Scientist: What surface does this minibinder cover on its target, the HTH LytTR-type domain-containing protein from Paenibacillus?

The target sequence is: MKSPMSVIQTLPTGESRLAVIDLHSDVLYTEKDKSGRLIFHTLHGEYRAIADLDDLENHIEDFWQLDGSNVVNMSKVKGVGHHLKAYFDDFPTERSKFASISWMFMHLLQDIVHQRINHNRCQSISGALPKKD

The starting binder is: MPLMTREQVYAAYKEEIRINRRREQRIVRRYERRVAAAGGATPAVIARYEAEQEAFNRPFSPFLRALFDYKRSGDVEAFQRALARQRRYRA

The two are predicted to dock like this:
């Protein structure tokens, strides 16, 4: 595969799914639809580019829109800090990257981060347990 | 009850998010008005805000969790039950 690209396929049933095509070997020609989205025409059908936040959220398991302006990969969140920010570092500073979140997602995000920590603790411990930290 | 398609699941989820974002904003605006009326964020004003947040989150957080589980498992029936529950609480 020379030029792999993640794209969205709409099936004859109307259902859509994430697919991978090779731009070099699979694509015959391209065009834009009325919304300005790229359409890739192949011998096996039409695919469209990932174009917006909804495409990411709807087709990638850990991707969630946690406010109106971003989609967050929740598998990478290490903690939720003051002022409704999701951080991707264990020890965030003022220079650390963050994503803004609405408070309505706070409990979900905190719960997921907590469960991930407990899961990792269980997997890394098979007998008598030394304390972490 | 007919099973929802994946597209219907996400459409229903987005509609719930749209509705509940407005509810979130109303809770914030009520808090802001109470702060202004009290001349500050008094303990009573803060407690009321936290109570409204808790009442909002009690049904909504499990609903969000149901989508999280659906994205991993594809269990549409569980999501449909959670959606029905969320709609009842919201009504």
């Amino acid at each position: 595969m020379k030029s792999p690209m993640s794209v969205i396929q709409t099936l004859p049933t109307g259902e859509s799914r994430l697919a991978v095509i090779d731009l070099h070997s699979d694509v015959l020609y391209t065009e834009k639809d009325k919304s300005g989205r790229l359409i890739f025409h192949t011998l096996h059908g039409e695919y469209r580019a990932i174009a917006d936040l909804d495409d990411l959220e709807n087709h990638i398991e850990d991707f969630w829109q946690l406010d109106g302006s971003n989609v967050v990969n929740m598998s990478k969140v290490k903690g939720v800090g003051h002022h409704l920010k999701a951080y991707f570092d264990d020890f965030p500073t003022e220079r650390s990257k963050f994503a803004s979140i609405s408070w309505m997602f706070m409990h979900l995000l905190q719960d997921i981060v907590h469960q991930r920590i407990n899961h990792n603790r269980c997997q890394s411990i098979s007998g008598a347990l030394p304390k972490k930290d | 009850m007919p099973l929802m398609t994946r597209e219907q699941v996400y459409a229903a989820y987005k509609e719930e998010i749209r509705i509940n974002r407005r509810r979130e904003q109303r809770i914030v605006r009520r808090y802001e008005r109470r702060v202004a009326a009290a001349g500050g964020a008094t303990p009573a004003v803060i407690a009321r805000y936290e109570a409204e947040q808790e009442a909002f989150n009690r049904p909504f957080s499990p609903f969000l969790r149901a989508l999280f589980d659906y994205k991993r498992s594809g269990d549409v029936e569980a999501f449909q039950r959670a959606l029905a529950r969320q709609r009842r609480y919201r009504a």

Colleague: Its two helices cover an acidic patch of the target, around Asp54, Glu57, Glu61 and Asp62, and a largely hydrophobic one that includes Trp64, Trp103, Met104, Phe105 and Leu108. Every structure and binding outcome here comes from computation, not measurement.

Scientist: What does Arg72→Gln do in the binder's second helix?

Colleague: Predicted affinity is about the same, so the start remains the running best. Arginine forms salt bridges with target Glu61 and Asp62, whereas glutamine only rests against Glu61. Those charge pairs seem to add little, as often happens near solvent.

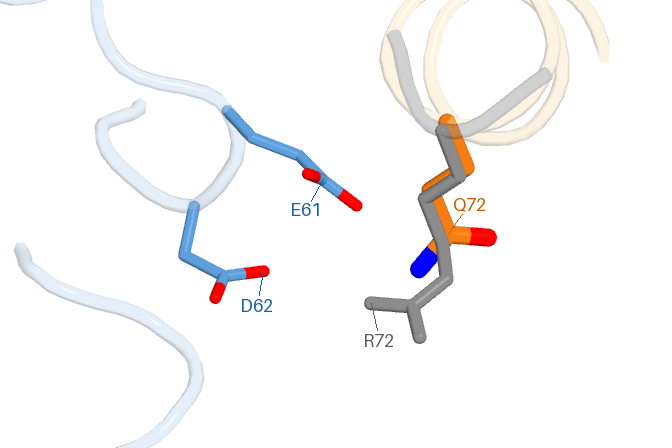
Binder Arg72→Gln, with the old side chain gray, the new one orange, and target Glu61 and Asp62 blue. In every panel, a dashed line is a polar contact in that particular model; the text follows the consensus of the predictions, so the two can differ.

Scientist: And Phe60→Tyr with Arg72→Tyr, in the same helix?

Colleague: The variant scores level with the start and is set aside. Binder position 60 loses its contact with target Met104, while Tyr72 lies against target Glu61 and hydrogen-bonds to Asp62. New contacts, such as binder Tyr13 bonding to target Glu57, may offset the losses.

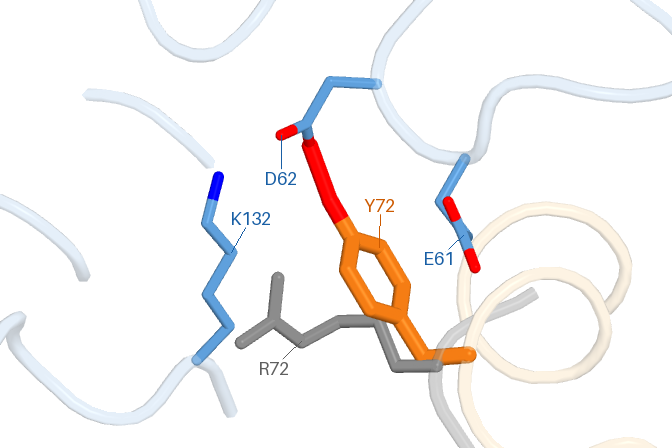
Binder Arg72→Tyr with target Glu61, Asp62 and Lys132.

Scientist: What about Lys14→Gln and Arg21→His in the first helix?

Colleague: Predicted binding hardly changes, and neither is kept. Lys14's salt bridges to target Asp54 and Glu57 become a hydrogen bond to Glu57, and histidine only grazes target Met104, where arginine rests. Neither positive charge appears essential here.

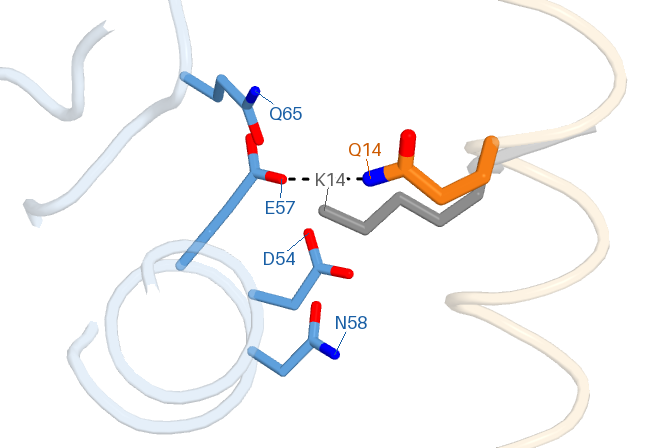
Binder Lys14→Gln with target Asp54, Glu57, Asn58 and Gln65.

Scientist: How does Asn57→Thr fare in the second helix?

Colleague: It roughly ties with the start, which stays. Threonine retains asparagine's contacts with target Trp103 and His107 and also reaches Met104, without evident benefit.

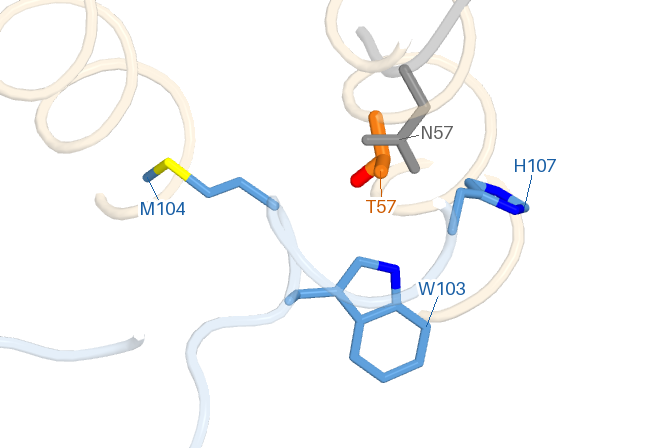
Binder Asn57→Thr with target Trp103, Met104 and His107.

Scientist: And Leu67→Arg, farther along that helix?

Colleague: Predicted affinity rises, and this becomes the running best. Both side chains lie against target Trp64, while binder Thr5 and Glu7 gain contacts with target Glu15 and Ser16, respectively. Arginine's long stem may stand in for leucine while its charge suits the acidic neighbourhood, though the Trp64 contact alone doesn't explain the gain.

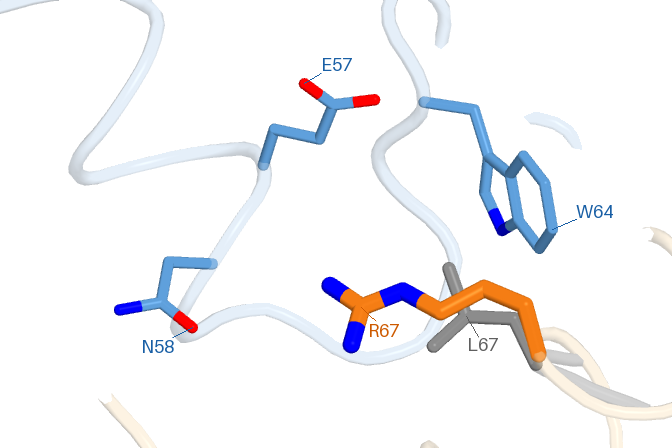
Binder Leu67→Arg with target Glu57, Asn58 and Trp64.

Scientist: With Arg67 in place, what does Gln53→Arg do?

Colleague: The modelled interface is about as good as before, so glutamine stays. Either side chain leans from the second helix onto target Trp103, and the added charge finds no new partner.

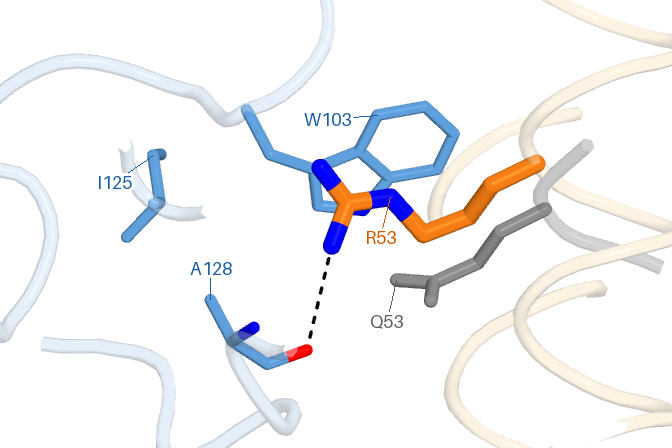
Binder Gln53→Arg with target Trp103, Ile125 and Ala128.

Scientist: What about Tyr10→Lys with Lys14→Gln, in the first helix?

Colleague: Predicted binding is weaker, and the pair is dropped. Tyr10 lies across target Asp54, Glu57 and Asn58, hydrogen-bonding to the acids, whereas lysine engages only Asn58. Gln14 loses Lys14's salt bridge to target Glu57 and hydrogen bond to Gln65. Since Lys14→Gln is tolerated in an earlier variant, I suspect the missing tyrosine, but this pair doesn't isolate it.

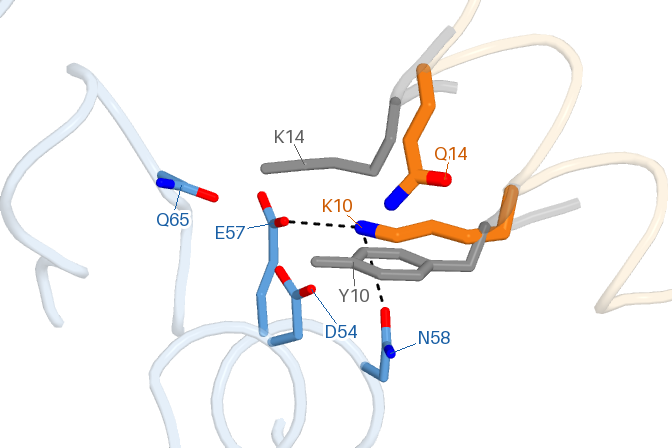
Binder Tyr10→Lys and Lys14→Gln with target Asp54, Glu57, Asn58 and Gln65.

Scientist: And Glu54→Ile with Lys71→Tyr, in the second helix?

Colleague: They about match the running best in silico and aren't carried forward. Lys71 hydrogen-bonds to the target backbone at Glu57, Ile60, Glu61 and Phe63; tyrosine merely touches Glu61. Meanwhile Ile54 meets target Trp103 and bonds through its backbone to His107, where Glu54 has no lasting partner. Gain and loss may cancel.

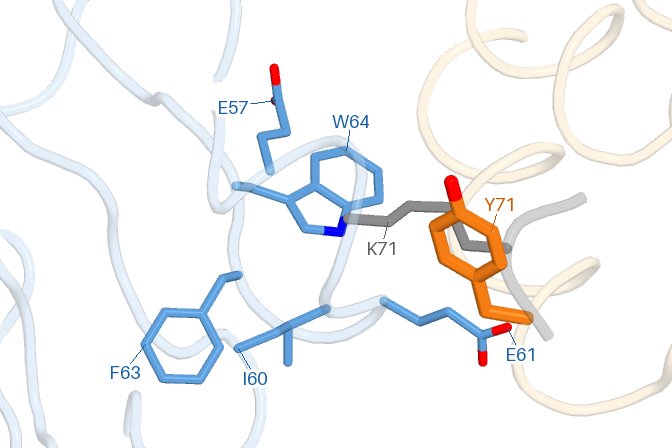
Binder Lys71→Tyr with target Glu57, Ile60, Glu61, Phe63 and Trp64.

Scientist: What about Asn57→Ser with Phe68→Tyr, also in that helix?

Colleague: The modelled interface improves, so both join Arg67 in the running best. Serine only brushes target Trp103, Met104 and His107, loosening asparagine's contact with His107. Tyrosine keeps phenylalanine's place against target Trp64, Met74, Leu108 and Ile112. Elsewhere, binder Asn20 reaches target Met104 and binder Glu54 bonds to target His107, though some Trp103 contacts disappear. The helices may settle differently, but neither mutation can take sole credit.

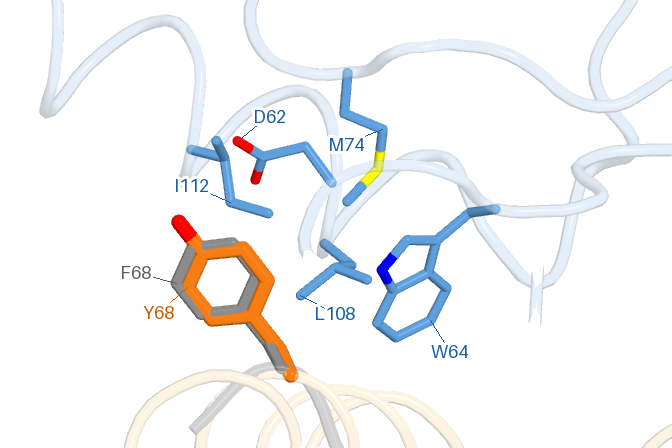
Binder Phe68→Tyr with target Asp62, Trp64, Met74, Leu108 and Ile112.

Scientist: What does Glu54→Asp do to that binder?

Colleague: Predicted affinity holds steady, and glutamate stays. The shorter acid still hydrogen-bonds to target His107, so either length seems to serve.

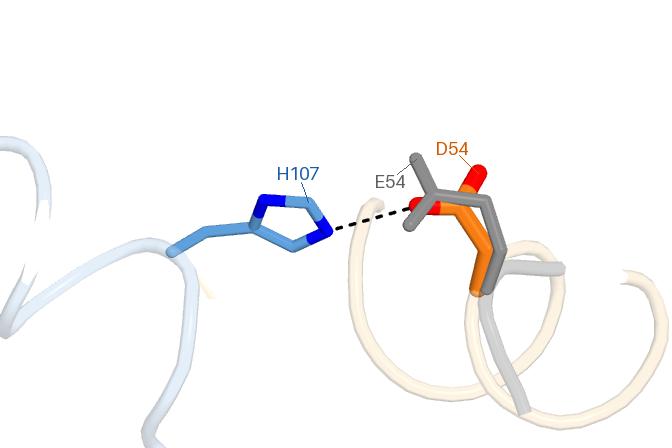
Binder Glu54→Asp with target His107.

Scientist: And Leu3→Pro, in the binder's opening loop?

Colleague: It scores about level and isn't kept. Neither residue makes lasting contact with the target, which probably explains the indifference.

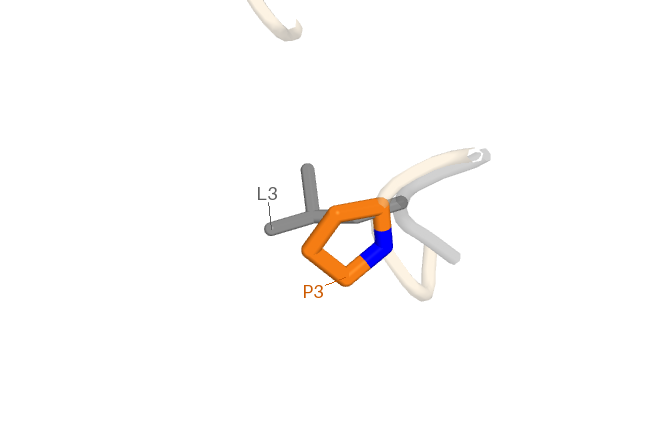
Binder Leu3→Pro, with no target residue near enough to be drawn.

Scientist: How about Tyr10→Ala with Phe56→Tyr, one in each helix?

Colleague: The variant underperforms the running best in silico and is discarded. Alanine just skims target Asn58, giving up Tyr10's ring contacts and hydrogen bonds at Asp54 and Glu57. Tyr56 loses phenylalanine's contact with target Met104. This again suggests Tyr10 matters, although either mutation could contribute.

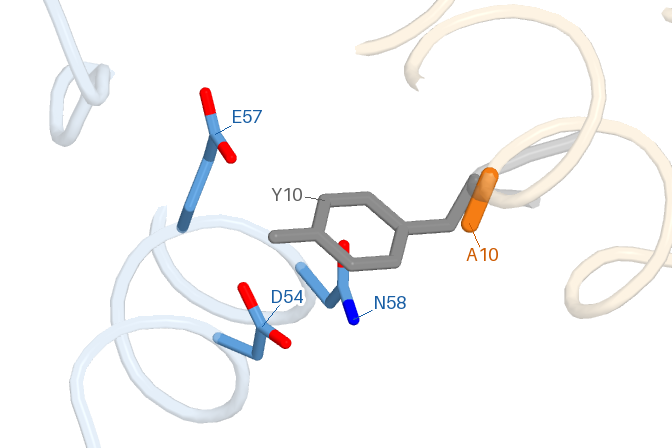
Binder Tyr10→Ala with target Asp54, Glu57 and Asn58.

Scientist: And Tyr13→Ile with Arg21→Thr, in the first helix?

Colleague: Predicted affinity falls sharply, so the running best stands. Isoleucine loses Tyr13's contact with target Trp64, and threonine trades Arg21's hydrogen bond to target Ser102 for a glancing touch on Met104. Binder Glu7 and Tyr10 also lose hydrogen bonds. Both replacements are shorter and beta-branched, which may cost reach and helix stability. Histidine at 21 is tolerated in an earlier variant, so losing arginine is unlikely to be the whole explanation.

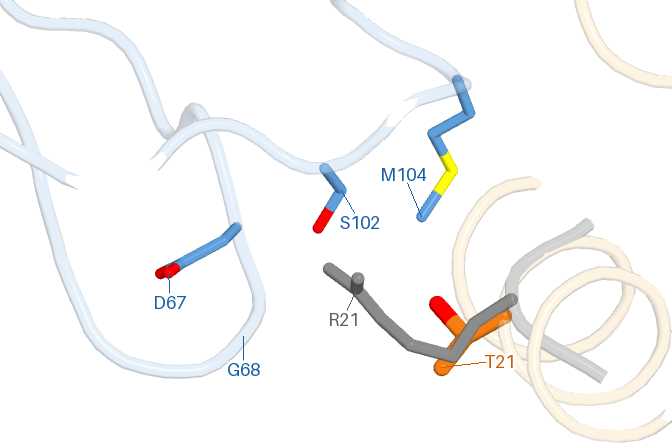
Binder Arg21→Thr with target Asp67, Gly68, Ser102 and Met104.

Scientist: What does Glu24→Asp do, a turn farther on?

Colleague: Predicted binding is essentially unchanged, and glutamate is retained. Aspartate loses the contacts with target Ser102 and Trp103, while binder Glu50 picks up Trp103. Those contacts seem dispensable or replaceable.

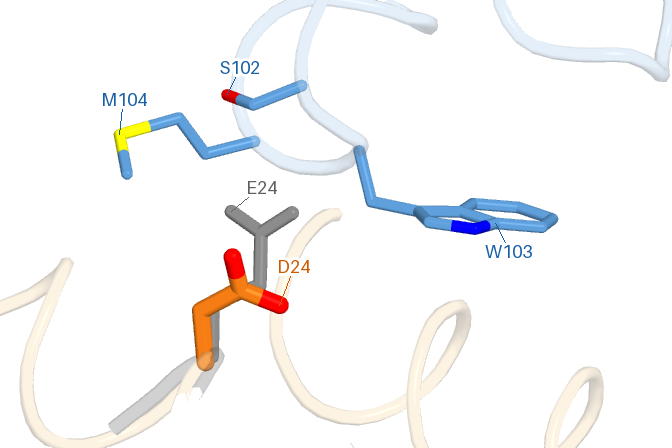
Binder Glu24→Asp with target Ser102, Trp103 and Met104.

Scientist: And Glu7→Asp, near the start of that helix?

Colleague: The modelled interface neither improves nor deteriorates appreciably, so Glu7 stays. Aspartate keeps the hydrogen bond to target Ser16 and adds bonds to Glu15 and Asn58, but brings its negative charge close to Glu15. Repulsion may cancel the gains.

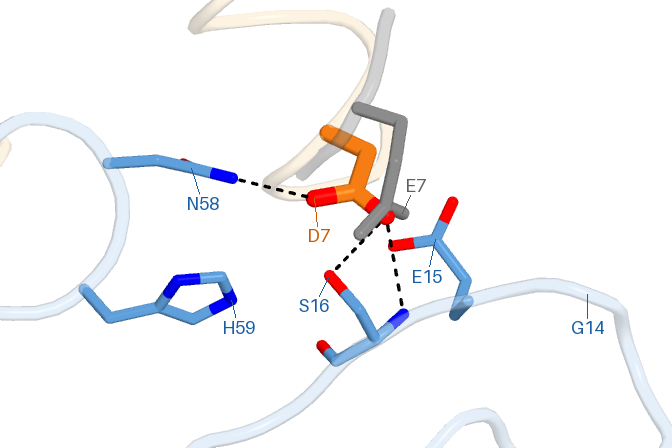
Binder Glu7→Asp with target Gly14, Glu15, Ser16, Asn58 and His59.

Scientist: What about Lys71→Arg with Arg72→Gln, in the second helix?

Colleague: The pair performs much like the running best in silico and isn't adopted. Arg71 keeps the bonds to the target backbone at Glu57 and Ile60, but not at Glu61 and Phe63. Gln72 replaces the salt bridges with a hydrogen bond to target Glu61. New bonds from binder Arg6 to target Asn58 and His59 may compensate.

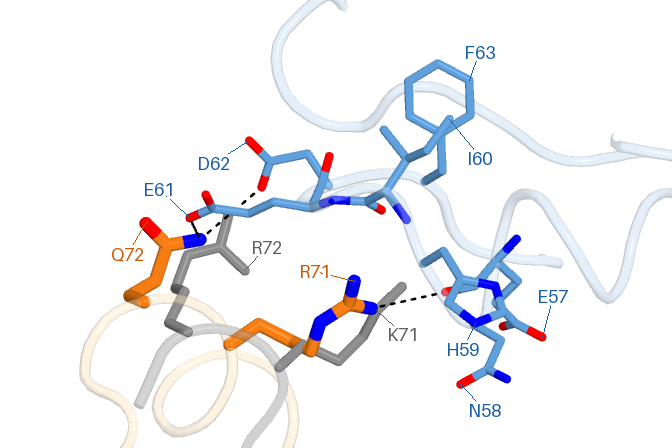
Binder Lys71→Arg and Arg72→Gln with target Glu57, Ile60, Glu61, Asp62 and Phe63.

Scientist: Which design is best overall?

Colleague: The one carrying Asn57→Ser, Leu67→Arg and Phe68→Tyr. It scores above the start, and its interface is predicted with confidence. In this model, Arg67 also forms a salt bridge with target Glu57 and hydrogen-bonds to its backbone, supporting the idea that the charge helps.

Its sequence is: MPLMTREQVYAAYKEEIRINRRREQRIVRRYERRVAAAGGATPAVIARYEAEQEAFSRPFSPFLRARYDYKRSGDVEAFQRALARQRRYRA

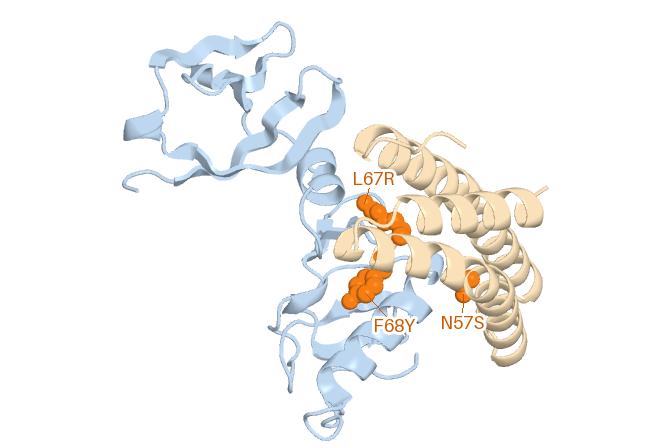
The whole final complex, with the target pale blue, the binder pale orange, and the side chains changed by Asn57→Ser, Leu67→Arg and Phe68→Tyr as orange spheres.

Scientist: So what does this target want from a binder?

Colleague: The predictions favor side chains that offer both nonpolar surface and a polar tip where its acidic and hydrophobic patches meet. The clearest case is arginine at binder position 67, beside target Trp64 and Glu57. They also favor Tyr68 against target Trp64, Met74, Leu108 and Ile112 together with a small serine at binder position 57, a benefit seen only as a pair.

On less direct evidence, they favor keeping binder Tyr10 across target Asp54, Glu57 and Asn58, binder Tyr13 on target Trp64, and binder Phe56 on target Met104. Binder Ile17 and Leu64 add hydrophobic cover around target Phe105, though no variant tests them.

The substitutions tried at binder positions 7, 24, 53, 54, 71 and 72 leave predicted affinity about level, so an extra hydrogen bond or salt bridge is no guarantee of a gain. What the predictions suggest avoiding is stripping the first helix of its tyrosines at 10 and 13, above all putting beta-branched residues at 13 and 21 together.